Designing a minibinder for NADPH azoreductase

The target is NADPH azoreductase: MTYSILAISGSLSVGSHNTALLRTAQRLGTDLDIEIYEGLRDIPPYDLDFDDPYRRPAVVTELRRRITEADGLLIATPEFNHSMPGVLKNAIDWVSTDWAEVEGRPLLRKPIAIMGASPSRFGSVRAQLALRQVLLQTRSDVVVKPQVIIDNAHERFDDDGNPTDRTTVDLLANLLTALADKIDRAHRPQPVG

The starting binder is: GELSVEELLDRVLDIYKKHRDRNGVIDFDYLDYLAARAQNPGLSEDEIIVIVFIRMIKGDEDFDDEEDEDELDDILDQILNR

Modelled complex:
């Protein structure tokens, strides 16, 4: 059985190392059908006045549907100003709201893996901490270990976007295994006691 | 004087990267972050991150640089006894 994963890069740049991480994950995850979300740039600013199933922008309705249908999420985030990019947070604001009577809560108990790359020496550690705090509020089921933090990202990928070091590949493979295990547990009945 | 938290974090990251490059694996432990936060409710997020990196370095069985260990202990003292 192949699990469906929706992957989201917090970077809009097509040359982003966070996109390279997602493409690497696609190649490594033979038991996972990983689809990279391409619509982040098109999501308008969150607006409470339009946040209902009948007035929200069509791009938001589609993202909520895709998250609901995915078995898990894979989020790669750079670090901007000690935090995640505004466009990523904006998407989360739109998809986190509770419309259970018509469509459910897309992020509730959703298995999620987080990773990130940054050219800075800190990698994306603070962005990932901020994202984890947000996903505690959405009550998502976030993979705790391993954490994939890629510092000096310009040194770790070749011109084709492939990682040049074994450590990056191993960490990513371990993260995908942990995500798959989390999805497995969500689908299996748990023994009593 | 006394080094800022930002300078302490930079120094710990220098040691971390030196050790990481030799060992090849980094495992920032979010549960260690939560525990350090709970144990040190008065510290800033960057101070907690410093503590977590220090614990990650010292917890690696292959870490055996006495001079770096002394420096990490000094940094930890500066954070915890301010």
């Amino acid at each position: 059985m192949t699990y469906s994963i929706l992957a989201i890069s917090g970077s809009l740049s097509v040359g982003s190392h966070n996109t390279a991480l997602l493409r690497t994950a696609q190649r490594l995850g033979t038991d996972l059908d990983i689809e990279i979300y391409e619509g982040l740039r098109d999501i308008p600013p969150y607006d409470l006045d339009f946040d209902d199933p009948y007035r929200r922008p069509a791009v938001v309705t589609e993202l909520r549907r895709r998250i609901t249908e995915a078995d898990g999420l894979l989020i790669a985030t750079p670090e901007f100003n000690h935090s995640m990019p505004g466009v990523l947070k904006n998407a989360i604001d739109w998809v986190s709201t509770d419309w259970a009577e018509v469509e459910g809560r897309p992020l509730l108990r959703k298995p999620i893996a987080i990773m990130g790359a940054s050219p800075s020496r800190f990698g994306s550690v603070r962005a990932q901490l901020a994202l984890r705090q947000v996903l505690l509020q959405t009550r998502s089921d976030v993979v705790v270990k391993p954490q994939v933090i890629i510092d000096n990202a310009h040194e770790r990928f070749d011109d084709d976007g492939n990682p040049t070091d074994r450590t990056t590949v191993d960490l990513l493979a371990n993260l995908l295994t942990a995500l798959a295990d989390k999805i497995d547990r969500a689908h299996r009945p748990q023994p009593v006691g | 004087g006394e080094l800022s938290v930002e300078e302490l974090l930079d120094r710990v990251l220098d040691i971390y990267k030196k050790h990481r490059d030799r060992n090849g694996v980094i495992d920032f432990d979010y549960l260690d972050y939560l525990a350090a936060r709970a144990q040190n409710p008065g510290l800033s997020e960057d101070e907690i991150i410093v503590i977590v990196f220090i614990r990650m370095i010292k917890g690696d069985e292959d870490f055996d640089d006495e001079e770096d260990e002394d420096e990490l202990d000094d940094i930890l003292d500066q954070i915890l006894n301010r």

Every structure and outcome here is a computer prediction, untested by experiment.

Trial 1. The first swaps are L13F, in the binder's first helix, and E45Q, in its third. L13 rests against target F122, and E45 against target L129. The variant comes out ahead in the prediction and becomes the parent sequence. The pose shifts: F13 reaches target R121 as well as F122, Q45 stays on L129, and the binder's loop gains contacts with target I150, R156 and T167. Either the larger ring or the removal of a charge beside leucine could be helping.

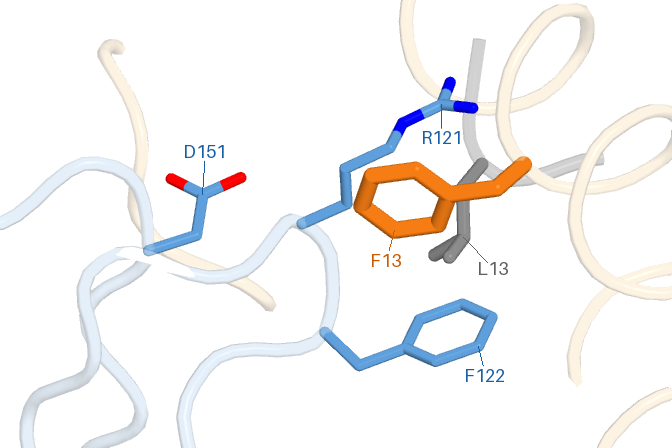
L13F near target R121, F122 and D151, with the old side chain gray, the new one orange and target residues blue. Only one of the repeated predictions is pictured each time, with dashes for its possible hydrogen bonds; some don't hold up in repeat predictions, and the text doesn't count them.

Trial 2. V25Y replaces a loop valine touching target I150, T167 and L171, while I49Y replaces a third-helix isoleucine lying on target L129. The pair comes out far behind in the prediction. The binder can no longer be placed reliably, perhaps because tyrosine is too bulky for one or both sites.

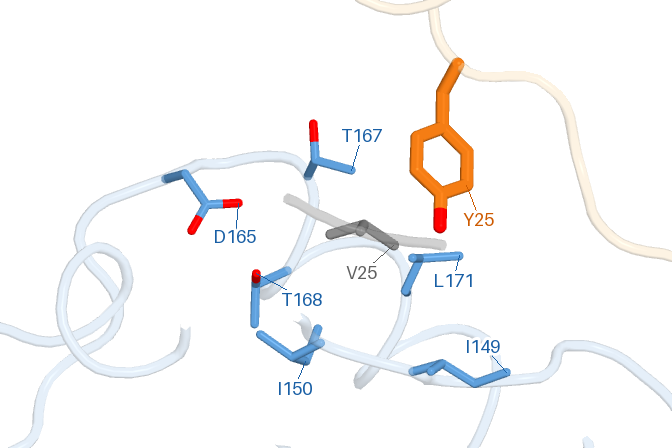
V25Y overlaid on the parent's pose, near target I150, T167 and L171.

Trial 3. F13M changes the ring on target R121 and F122, and I49T changes the side chain on target L129. The prediction puts this variant far behind, with no dependable pose to inspect. Small, polar threonine may cover the leucine poorly, though methionine could share the blame.

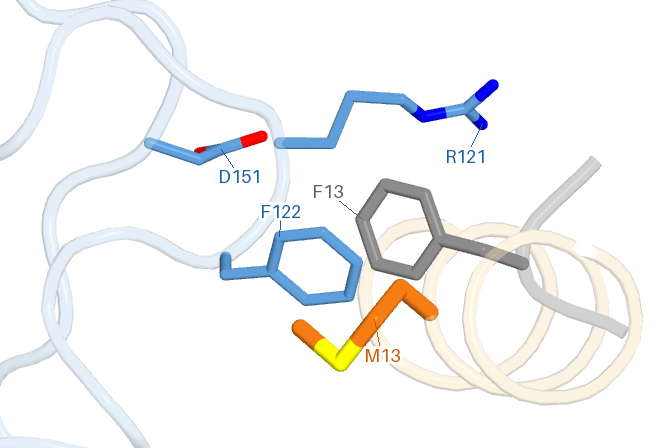
F13M beside target R121, F122 and D151.

Trial 4. The first helix takes F13T, D14E and K17N. F13 touches target R121 and F122, while D14 and K17 form salt bridges with target R121 and D151, respectively. This one comes out behind. T13 keeps only R121 and both bridges disappear, so lost packing and lost charge pairing probably contribute. Glutamate keeps aspartate's charge here without keeping its contact.

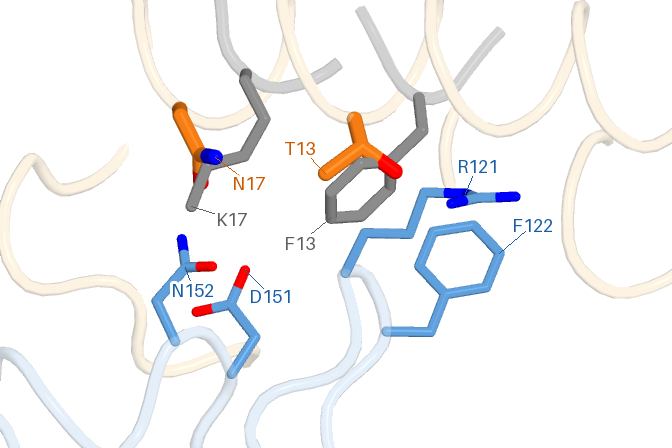
F13T and K17N with target R121, F122, D151 and N152.

Trial 5. F13L restores the leucine facing target R121 and F122, and R20T alters a loop residue with no lasting target contact in the parent sequence. The result is about level in the prediction. L13 touches both target residues, although some loop packing is lost. Position 13 apparently does not need an aromatic ring. The parent sequence stays unchanged.

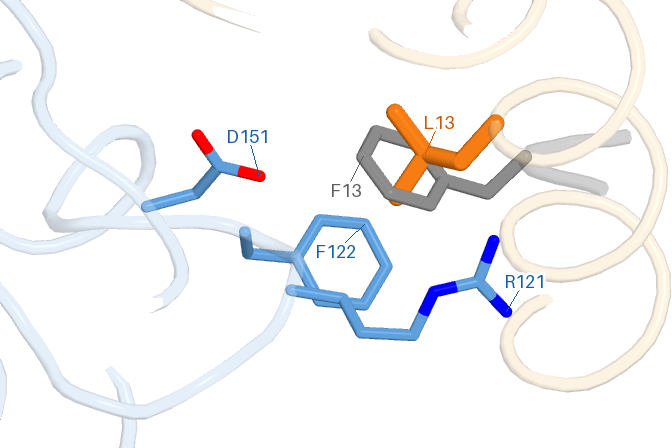
F13L next to target R121, F122 and D151.

Trial 6. Two loop residues become glutamate through V25E and D29E. V25 sits against target I150, T167 and L171, and D29 pairs with target K145. The variant falls far behind, and no convincing pose emerges. Burying a charge in valine's largely nonpolar site is a plausible cost, but the longer acid at 29 may also matter.

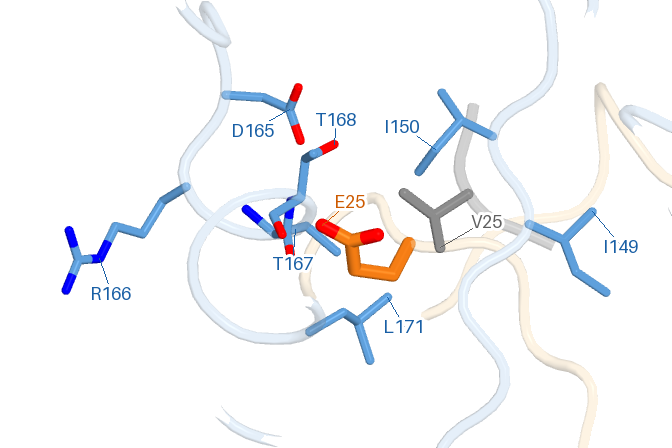
V25E superimposed on the parent's pose, near target I150, D165, T167 and L171.

Trial 7. In the third helix, I49E and F53I change residues that touch target L129 and F122, respectively. Together they come out far behind in the prediction. The binder's placement is too uncertain to read contacts from, though a carboxylate would be expected to suit L129 poorly.

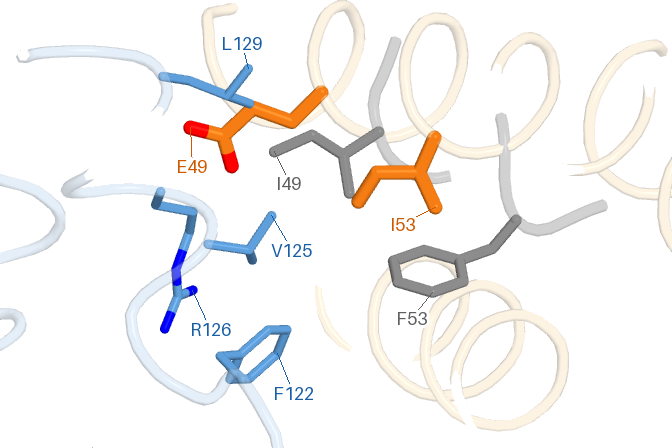
I49E and F53I with target F122, V125, R126 and L129.

Trial 8. L9F and F53L exchange side chains between the first and third helices, at positions that both touch target F122. The exchange lands behind the parent sequence. F9 contacts target R121 and F122, but binder L53, F13 and I26 all lose hold of F122. The new ring may be crowding its neighbors away.

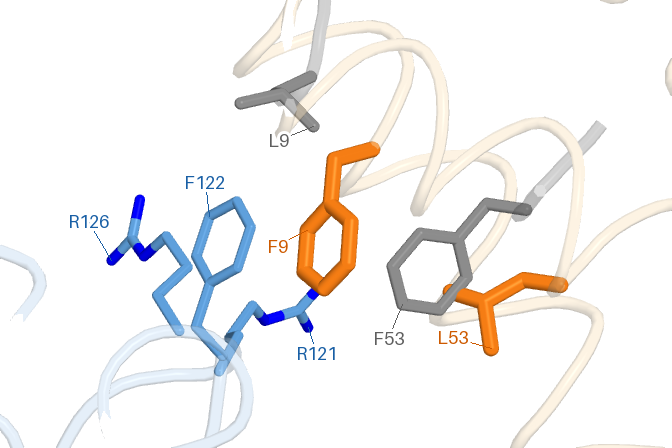
L9F and F53L around target R121, F122 and R126.

Trial 9. This trial combines Y16Q, V25I and F53L. Y16, in the first helix, has no regular target partner; V25 touches target I150, T167 and L171; and F53 touches target F122. The combination comes out ahead, and all three swaps enter the parent sequence. I25 keeps valine's contacts and adds target R156 and T168, while Q16 and L53 make no persistent contact. Fuller packing by isoleucine is a likely reason, although its effect is not isolated.

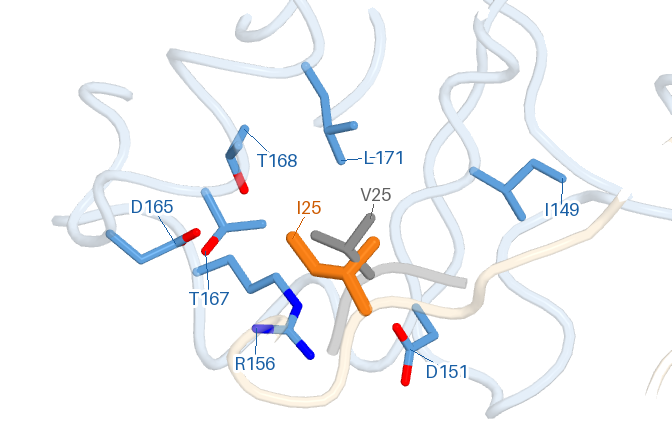
V25I among target R156, T167, T168 and L171.

Trial 10. The loop receives R20P, D21G and N23D. Of the old residues, only N23 consistently meets the target, through a backbone hydrogen bond to R156. In the prediction, the trio comes out behind. D23 forms a salt bridge with R156, but binder I25 slips off target I150 and T168. Rigid proline and flexible glycine may reshape the loop unfavorably.

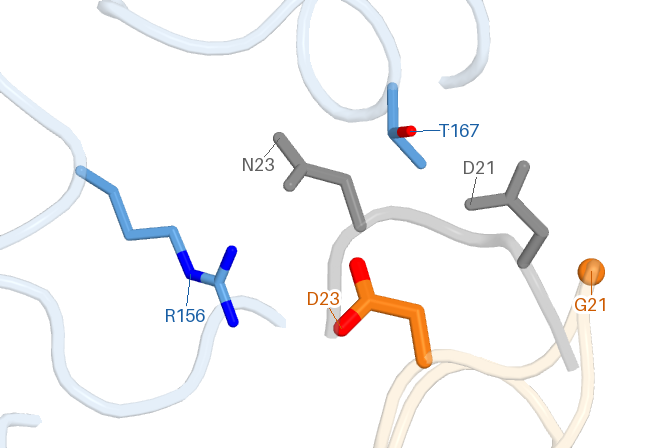
N23D and D21G near target R156 and T167, with the old binder overlaid on the new pose.

Trial 11. N23D is now paired with D10L in the first helix. D10 lies against target R121 and makes a backbone hydrogen bond to it, while N23 has its backbone bond to target R156. This pair comes out ahead and joins the parent sequence. L10 covers target R121 and F122. D23 keeps the R156 bond and adds hydrogen bonds to target T167, despite the like charge of target D165 nearby. Better nonpolar cover and a better anchored loop could each contribute.

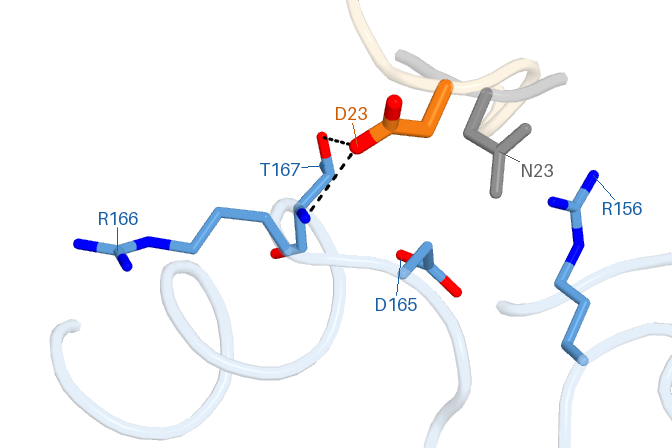
N23D alongside target R156, D165, R166 and T167.

Trial 12. L9E, L10M and L31A replace three leucines: L9 on target F122, L10 on target R121 and F122, and the second helix's L31 on target V144. The result is far behind in the prediction. E9 still touches F122 and gains a salt bridge to target R126, but M10 and A31 lose their contacts. The new charge pair seems a poor trade for that hydrophobic packing.

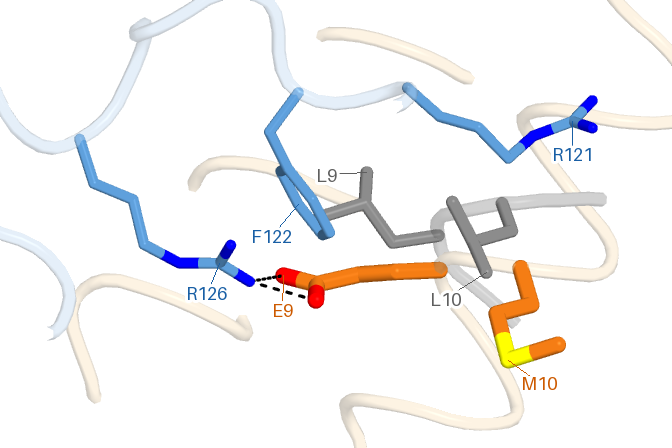
L10M and L9E near target R121, F122 and R126.

Trial 13. F28Y adds a hydroxyl to a loop ring resting on target V125 and L129, and I49K puts a charge where isoleucine meets L129. The variant comes out far behind, without a trustworthy pose. Both swaps bring polar groups to a hydrophobic patch, which may explain the drop.

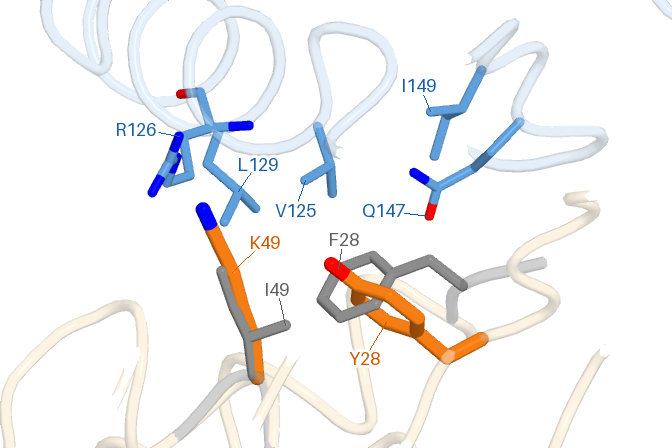
F28Y and I49K placed on the parent's pose, near target V125, R126 and L129.

Trial 14. L10D returns aspartate to the position touching target R121 and F122, while K17Y replaces the lysine paired with target D151. The prediction places this design behind. D10 forms a salt bridge with R121 but leaves F122, and Y17 finds no stable partner. Either loss could outweigh the new bridge.

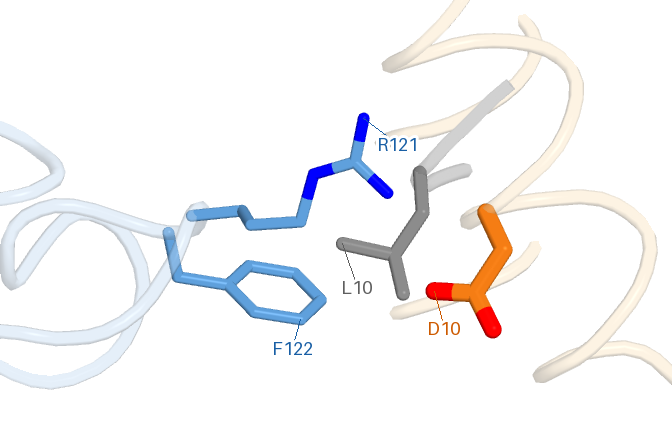
L10D beside target R121 and F122.

Trial 15. The swaps are F13L, K17R and L31F, at residues contacting target F122, D151 and V144, respectively. They come out far behind. F31 stays on V144, but L13 only grazes target R121, and R17 brushes target N152 with no bridge to D151. Since F13L is tolerated in trial 5, the other swaps or the combination look more responsible.

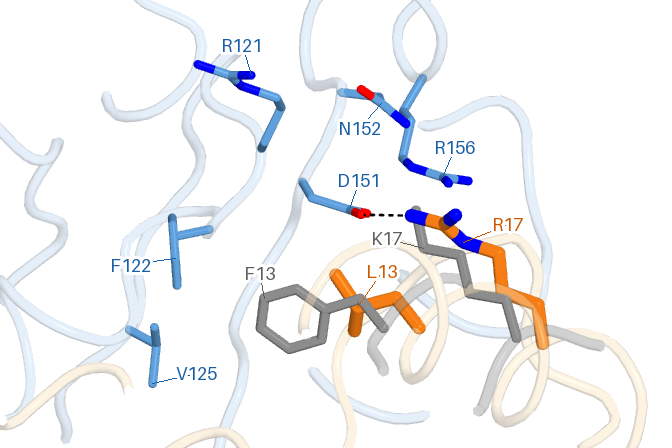
K17R and F13L with target R121, F122, D151 and N152.

Trial 16. D14R reverses the charge paired with target R121. Y30W enlarges a second-helix ring that lies on target L129 and R132, at a position with a backbone hydrogen bond to target Q147. This design ends up far behind in the prediction. W30 preserves those contacts, whereas R14 loses the salt bridge. Repulsion between arginines is a likely cause, though tryptophan's bulk may count too.

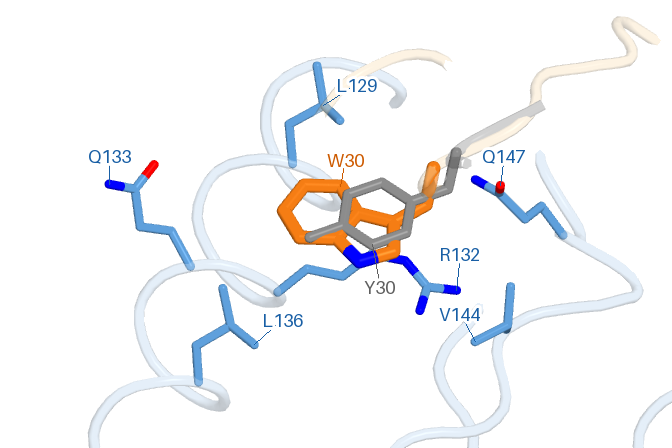
Y30W near target L129, R132, V144 and Q147.

Trial 17. L10I, Y30W and I49L each keep the general character of the side chain. L10 touches target R121 and F122, Y30 meets target L129, R132 and Q147, and I49 also rests on L129. The set comes out far behind. All three positions keep their packing, but W30 trades the Q147 bond for contact with target V144, and the loop loses hydrogen bonds to target T167. Shape may matter, but the contacts do not fully explain so large a drop.

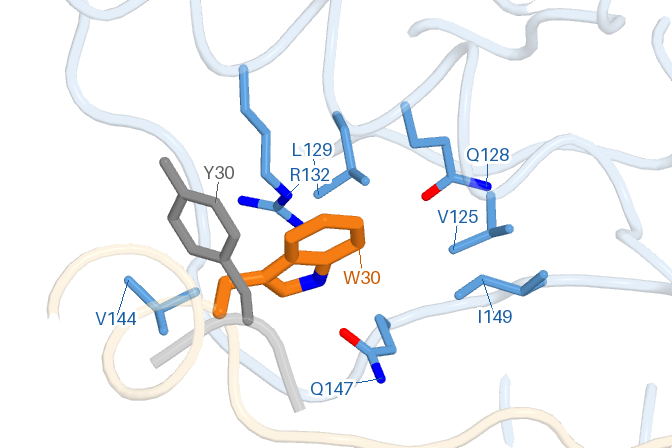
Y30W with target V125, L129, R132, V144 and Q147.

Trial 18. In the loop, I25R replaces the residue against target I150, R156 and T167, and I26V shortens the one on target I149. The prediction leaves this variant far behind. R25 gains a salt bridge to target D165 and a hydrogen bond to target T168, but loses I150 and sits near positively charged R156. V26 moves from I149 to target D151. Repulsion and lost packing probably outweigh the polar gains.

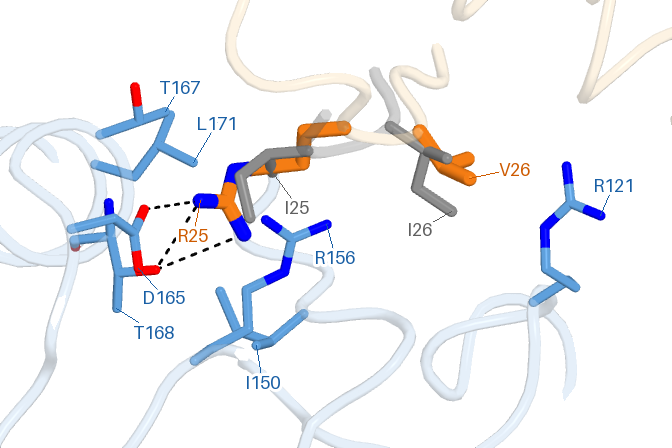
I25R and I26V among target I150, R156, D165, T167 and T168.

The best design is the one from trial 11, which carries D10L, L13F, Y16Q, N23D, V25I, E45Q and F53L. It comes out far ahead of the starting binder in the prediction, with a confidently modelled interface.

Its sequence is: GELSVEELLLRVFDIQKKHRDRDGIIDFDYLDYLAARAQNPGLSQDEIIVIVLIRMIKGDEDFDDEEDEDELDDILDQILNR

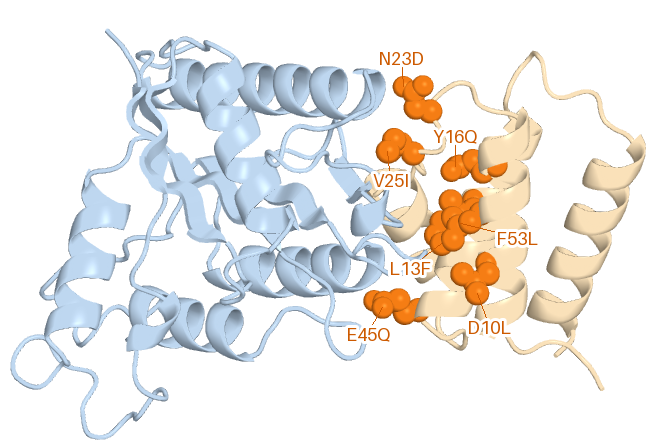
The final complex, with the target pale blue, the binder pale orange and side chains that differ from the start as orange spheres.

For this target, the predictions favor hydrophobic cover of two patches. Binder L9, L10 and F13 gather on target F122, with leucine also tolerated at 13 in one setting. Binder F28, Y30, Y33, Q45 and I49 surround target L129, while binder L31 covers target V144. In the loop, the favored residues are isoleucines at 25 and 26, against target I150 and I149, and an aspartate at 23 that hydrogen bonds to target T167. Complementary charges complete the interface: binder D14, K17, D29 and D46 pair with target R121, D151, K145 and R126, respectively.

Because the swaps come in groups, the lessons for single positions are inferences. The predictions disfavor charged or aromatic residues at binder position 25, polar or charged ones at 49, tryptophan at 30, proline and glycine together at 20 and 21, and changes that break the salt bridges at 14 and 17. In these trials, a new salt bridge does not put a design ahead when it comes with the loss of well-fitted hydrophobic contacts.